# Side-chain swaps in a minibinder against ApaG

The target is protein ApaG from Pseudomonadota: MDSFTTKTYSEITHAIRVSATPFFIDEESSHEQSQYLWAYQIRIENLSPHEVQLKRRHWEILDAYGHKQLIDGDGIIGQQPTIKPGDAIEYTSSAPLPTPSGVMQGYYVMVSNTGEELEVTIPAFSLDSPYQARIIN

The starting binder is: MSLEEELEYLLEKLERYAKLFATLAKQFEQAFKKVIESGGEEEYVKELEEIADMMVRILRAFMKVFERFMEVLREYREENQ

Modelled complex:
Amino acid sequence: MDSFTTKTYSEITHAIRVSATPFFIDEESSHEQSQYLWAYQIRIENLSPHEVQLKRRHWEILDAYGHKQLIDGDGIIGQQPTIKPGDAIEYTSSAPLPTPSGVMQGYYVMVSNTGEELEVTIPAFSLDSPYQARIIN
Amino acid sequence: MSLEEELEYLLEKLERYAKLFATLAKQFEQAFKKVIESGGEEEYVKELEEIADMMVRILRAFMKVFERFMEVLREYREENQ
Repeated sequence: MDSFTTKTYSEITHAIRVSATPFFIDEESSHEQSQYLWAYQIRIENLSPHEVQLKRRHWEILDAYGHKQLIDGDGIIGQQPTIKPGDAIEYTSSAPLPTPSGVMQGYYVMVSNTGEELEVTIPAFSLDSPYQARIIN
Repeated sequence: MSLEEELEYLLEKLERYAKLFATLAKQFEQAFKKVIESGGEEEYVKELEEIADMMVRILRAFMKVFERFMEVLREYREENQ
């Protein structure tokens, strides 16, 4: 059983590293009812010499039917945190899907202490479960 | 999978869920402060409710895994009498 994955996806944009680690929550999912839940942990590390503030997030969530959900909002978890050079923040959120697999990706809009607006990529990551199309044929 | 391997697997899940819950609890505290600071604005209340829902689901998942762990532990004890 691989209901826990430790695969971490990472990308660096403008010297900001965004890492995403998804976790399938089997005990709160129902294959019979086509209800699948993931938690995902995001780590944002500021490798630049400039302080940045996270202003907005944009997410695209694609399910196995090919349906796309867009999320565009201010900040993360109700906050617009500032990240000093060399510091990192982490947060956890959830992704319910009607399919046993999917893909998430997106970007953050950040503003540096120089006033520059930065689009920071969230790496595309797979939402995998033991119920996905590992059945060949 | 041996009973020992299953116990180890279940223990890893328990530890993972505990860590997720702890992270969410910190997020819950921060979200609560925003609700109070805003005087209960709807957007902040909804954020708090979403975090609380996830915390309940993680706690529920933890308890299900813990119950399974105790079942497997009983079987392990019986095999090693």

All structures and effects described here are computed by a prediction model, not measured, and real binding may differ.

Trial 1. In silico, the R57K variant's affinity is on par with the parent sequence. On binder helix 2, R57 lies against target L37 and holds target E28 by a salt bridge and a backbone hydrogen bond. Lysine keeps only simple contact with E28, which suggests those bonds are individually dispensable.

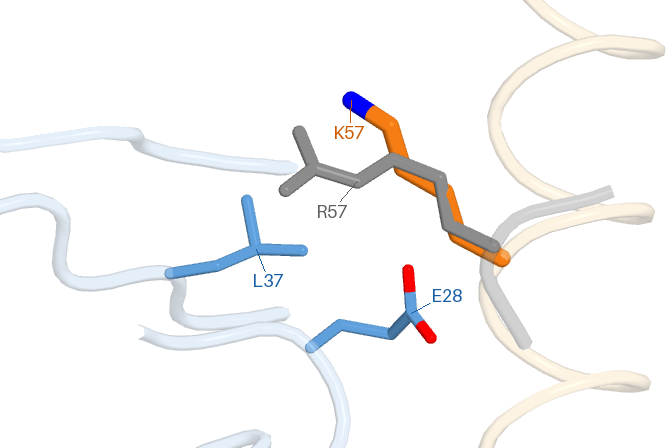
R57K beside target E28 and L37, with the old side chain gray, the new one orange and target residues blue. Dashes in these pictures mark polar contacts in a single prediction; the description keeps to bonds found in a majority of the models.

Trial 2. The Y17R/R57W/A61V form is predicted to grip the target far less tightly. It has no reliable docked position, so its contacts are unknown. The swaps remove Y17, which on helix 1 meets target I25 and hydrogen-bonds to target E27, and add bulk at 57 and 61, beside the same loop. Any could be responsible.

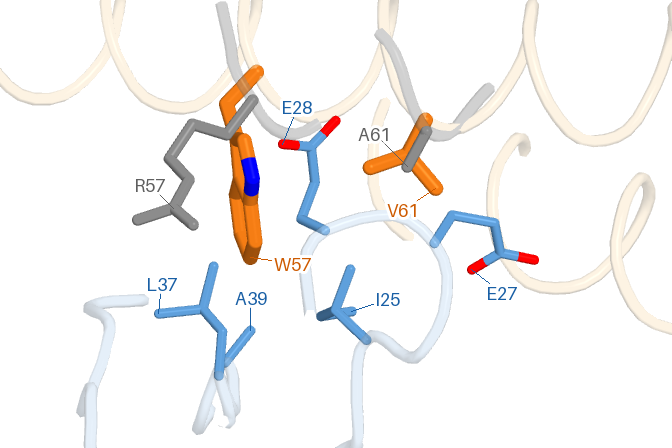
R57W and A61V near target I25, E27, E28 and L37.

Trial 3. Variant L20K/E47N/M54D is predicted to be strongly affinity-lowering. K20 still meets target F23, N47 hydrogen-bonds to the target I77 backbone, and D54 trades methionine's packing against target A39 and S94 for a hydrogen bond to S94. The new bonds probably cannot repay the cost of putting charges where greasy side chains covered the target's strands.

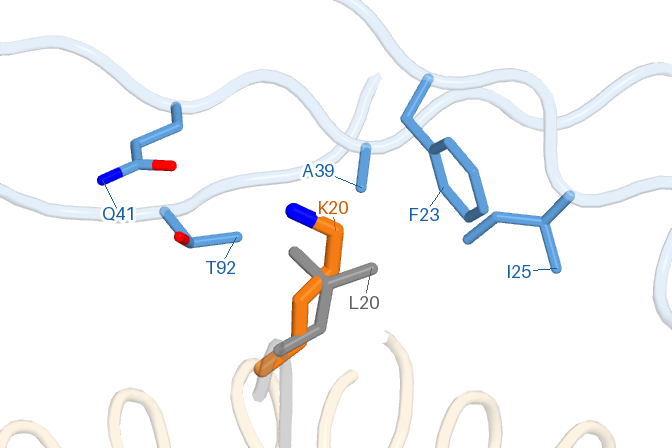
L20K among target F23, I25, A39, Q41 and T92.

Trial 4. If the binder undergoes E12H/L24V/A61N, its complex is expected to form far less readily. The model cannot place this variant with confidence. In the parent sequence, L24 rests against target T92, while E12 only grazes target F4 and A61 the target's I25–E28 loop. Lost packing at 24 or crowding at 61 is plausible, but neither is isolated.

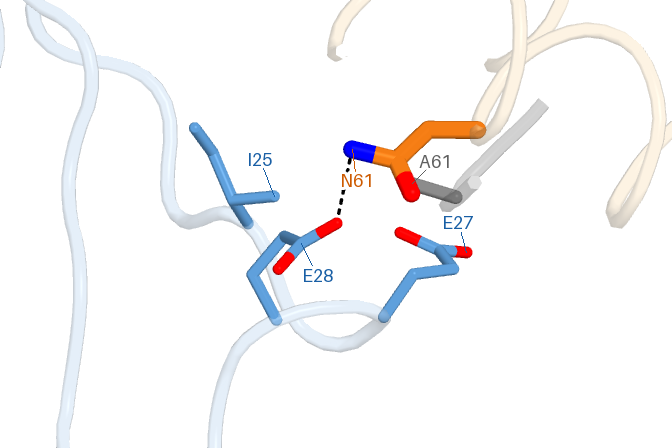
A61N beside target I25, E27 and E28.

Trial 5. Here Q30N/K34Q/E47F is examined, and predicted binding is essentially unaffected. The shorter N30 lets go of target Q79, Q34 picks it up, and F47 sits against target I77 as glutamate did. This edge of the interface seems tolerant, though gains and losses may cancel.

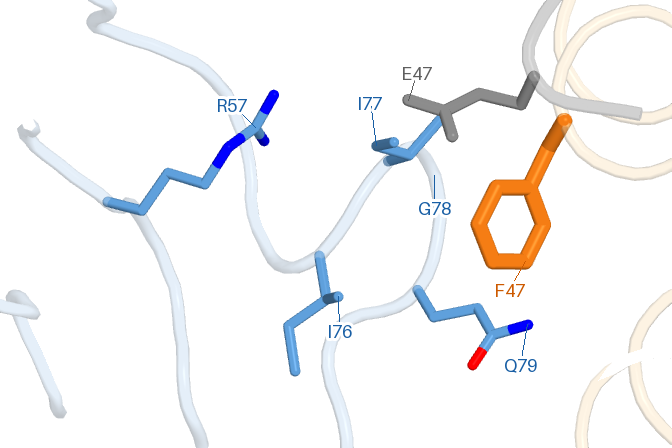
E47F near target I76, I77, G78 and Q79.

Trial 6. Y17W probably impairs binding, according to the model. Tryptophan keeps target I25 and reaches target F23, but loses tyrosine's contact and hydrogen bond with target E27. A larger ring apparently cannot make up for a well-placed hydroxyl.

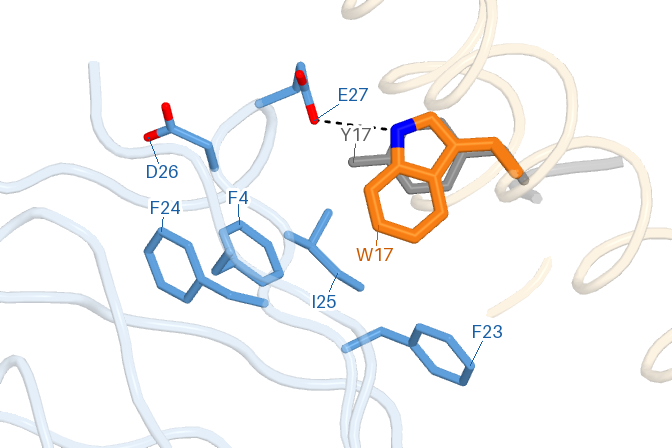
Y17W near target F23, I25 and E27.

Trial 7. In silico, the E47V variant's affinity improves over the parent sequence. Valine keeps target I77 and adds G78, and binder I51 now meets I77 too, while binder Y9 loses target M1. A compact nonpolar group likely suits the isoleucine better than a carboxylate does. E47V is carried forward into the parent sequence.

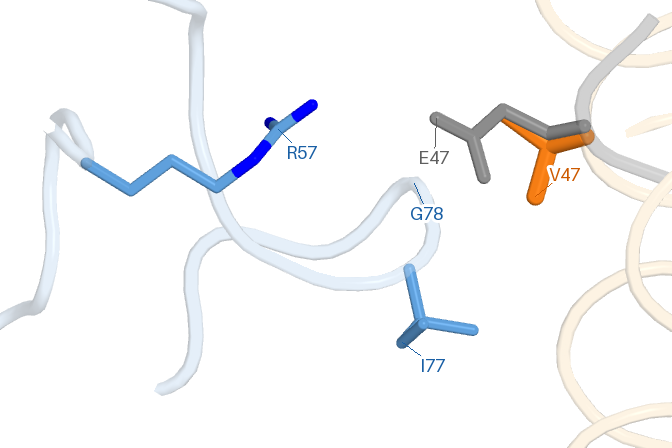
E47V beside target I77 and G78.

Trial 8. The Q27L form is modelled as gripping the target less tightly. Leucine retains this helix 1 position's contacts with target I77, Y91 and T92, but cannot hydrogen-bond to the T92 backbone as glutamine does. That bond to the strand appears to matter, and a new one from binder Q30 to target Q79 does not compensate.

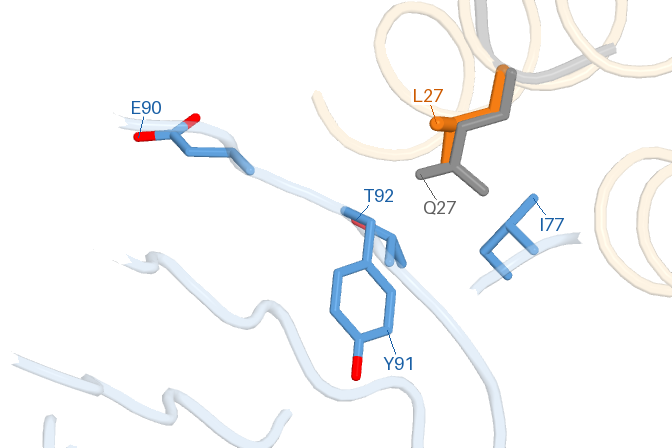
Q27L among target I77, E90, Y91 and T92.

Trial 9. Variant K34N/Y44F/K64T is predicted to be affinity-preserving. N34 draws back from target Q79, and F44 remains marginal at target G78. T64 still touches target E27 but gives up lysine's hydrogen bond to that backbone and its salt bridge with target E28. As at 57, one bridge to E28 seems expendable, perhaps because others remain.

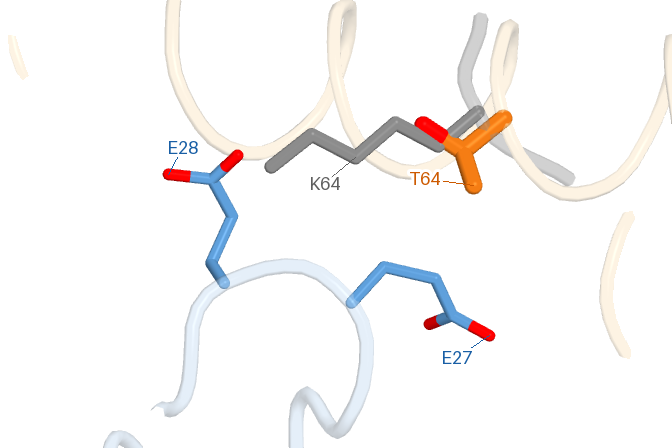
K64T beside target E27 and E28.

Trial 10. If the binder undergoes Y17M/V47F/I58F, its complex is expected to form less readily. M17 makes no lasting contact with the target, F47 keeps target I77 but loses G78, and F58 adds target A39 to its contact with I25. Given trial 6, losing Y17 is a likely contributor, though the other swaps may share the cost.

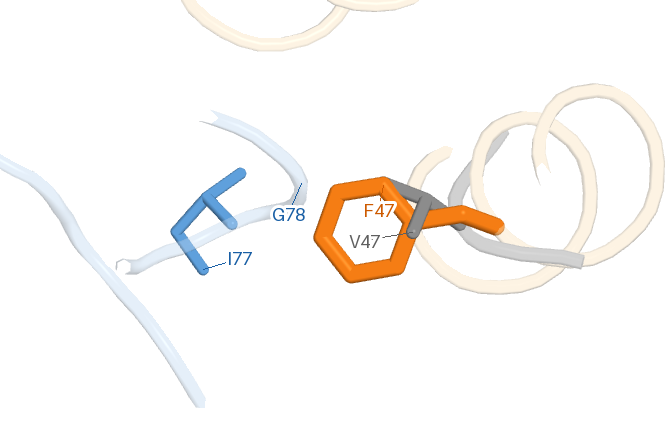
V47F beside target I77 and G78.

Trial 11. Here Y9R/R60Q/V65R is examined, and predicted binding is diminished. R9 exchanges packing against target F4 for a salt bridge with target D2, and R65 gains one with target E27. Meanwhile Q60 loses the bridge to target E28, and binder K13 loses its own to E27. The charge pairs seem to be reshuffled rather than added.

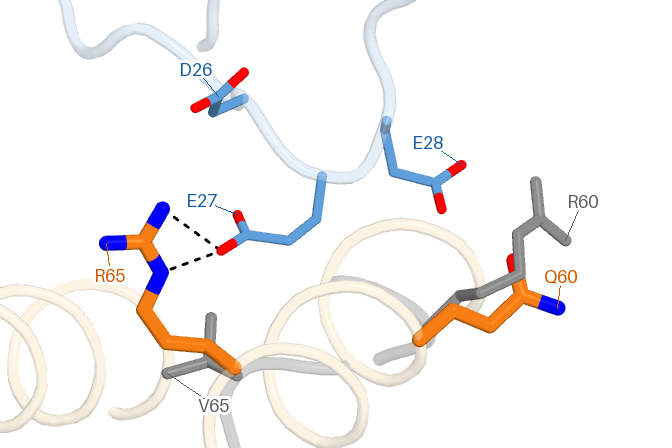
V65R and R60Q beside target D26, E27 and E28.

Trial 12. Y17Q probably impairs binding, the model indicates. Glutamine loses target I25 and only brushes E27, without hydrogen-bonding to it. Together with Y17W, this suggests the site needs both tyrosine's ring and its hydroxyl.

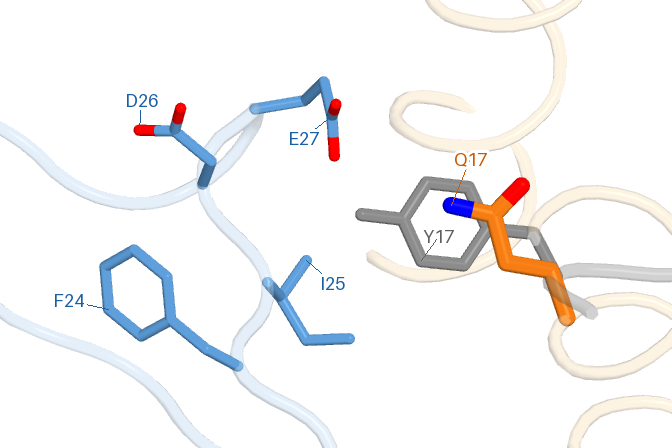
Y17Q near target F24, I25, D26 and E27.

Trial 13. In silico, the V47Y/R57K/A61K variant's affinity falls far below the parent sequence. No dependable complex emerges. R57K alone was tolerated, so suspicion falls on the larger tyrosine at target I77 and the lysine at 61. Every variant that enlarges A61 fails to dock convincingly, hinting at little room by the target's I25–E28 loop, though each carries other swaps.

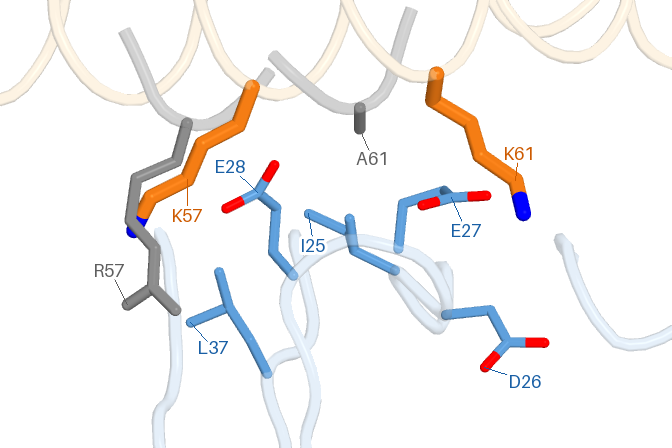
R57K and A61K near target I25, E27, E28 and L37.

Trial 14. The Y44R form is predicted to grip the target about as tightly. Tyrosine hardly reaches target G78, whereas arginine hydrogen-bonds to its backbone. At this peripheral site, water may compete well enough to cancel any benefit.

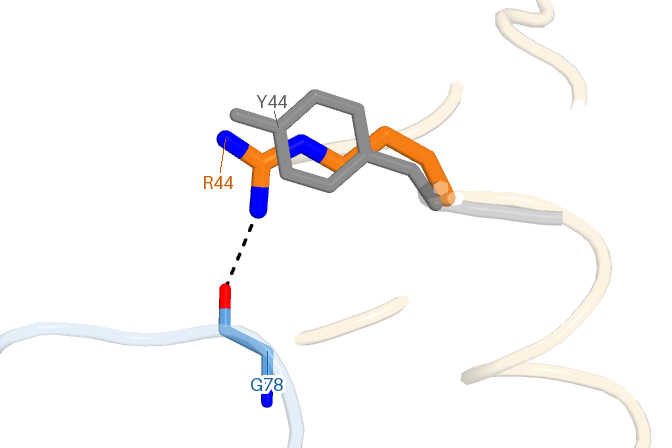
Y44R beside target G78.

Trial 15. Variant T23S/A31V/M54F is predicted to be affinity-enhancing. On helix 1, S23 gains a hydrogen bond to target T92 and V31 reaches target I77, where the old residues had only glancing contacts. On helix 2, F54 keeps target S93 and S94 and extends to A39 and I25, as binder I58 loses I25. Fuller nonpolar coverage may explain the gain, but no swap can be credited separately. All three join the parent sequence.

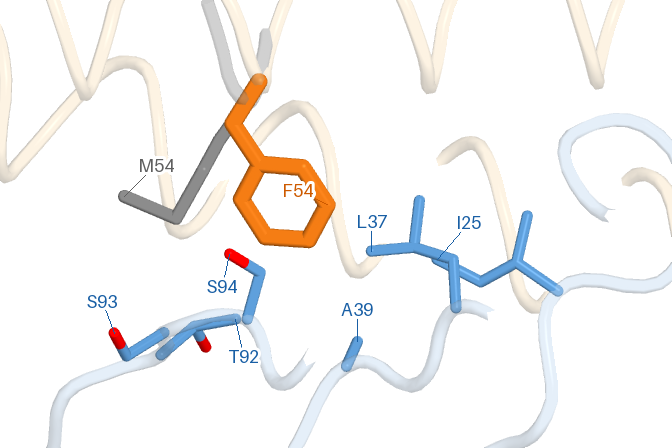
M54F among target I25, A39, S93 and S94.

Trial 16. If the binder undergoes K13L/R16T/L24H, its complex is expected to form far less readily. L13 abandons target F4 and the salt bridge to target E27 for target F23, which T16 still touches. H24 adds a hydrogen bond to target T92, but binder Q27 stops packing there and F54 shifts from target S93 to L37. The lost charge pair and a polar ring disturbing the centre are both plausible causes.

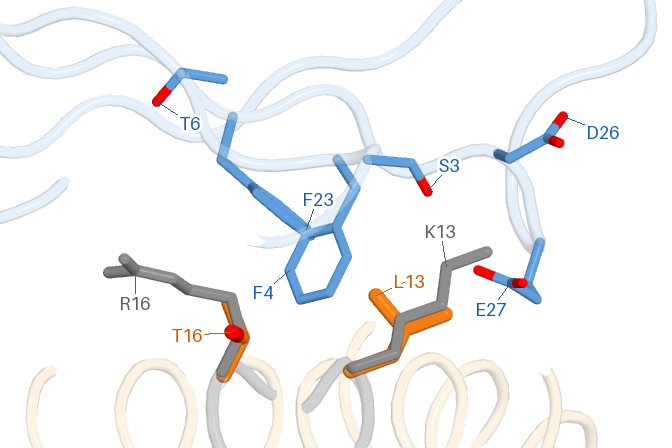
K13L and R16T near target F4, F23 and E27.

The best predicted design overall comes from trial 15 and carries T23S/A31V/E47V/M54F: MSLEEELEYLLEKLERYAKLFASLAKQFEQVFKKVIESGGEEEYVKVLEEIADFMVRILRAFMKVFERFMEVLREYREENQ

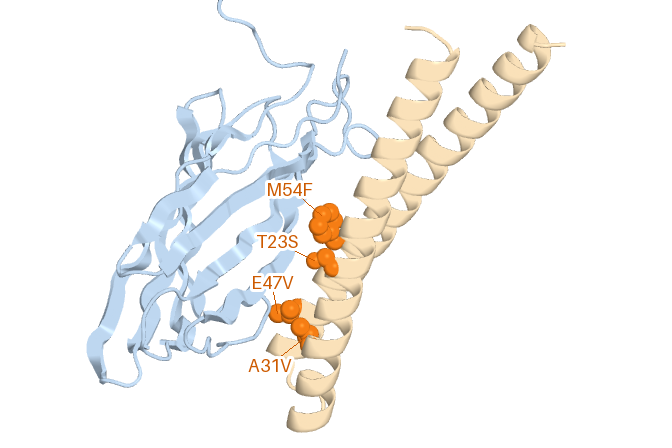
The final complex, with the target pale blue, the binder pale orange and side chains changed from the start as orange spheres.

The predictions favor a nonpolar centre with a few precisely placed hydrogen bonds. The clearest evidence, from single swaps, supports binder Y17 against target I25 and E27, Q27 bonded to the target T92 backbone, and valine over glutamate at 47 against target I77. Grouped swaps lend weaker support to leucines at 20 and 24, F54 across the target's strands, V31 beside target I77 and S23 at target T92.

The target's acidic E27 and E28 are met by binder K13, R57, R60 and K64. The bridge from 57 or 64 appears dispensable on its own, whereas variants losing K13's bridge fare worse, always alongside other changes. Binder positions 30, 34 and 44 look permissive. The predictions argue against replacing Y17 or Q27 and, more tentatively, against enlarging A61 or putting charged or polar groups at 20, 24 and 54, even when they offer a new hydrogen bond.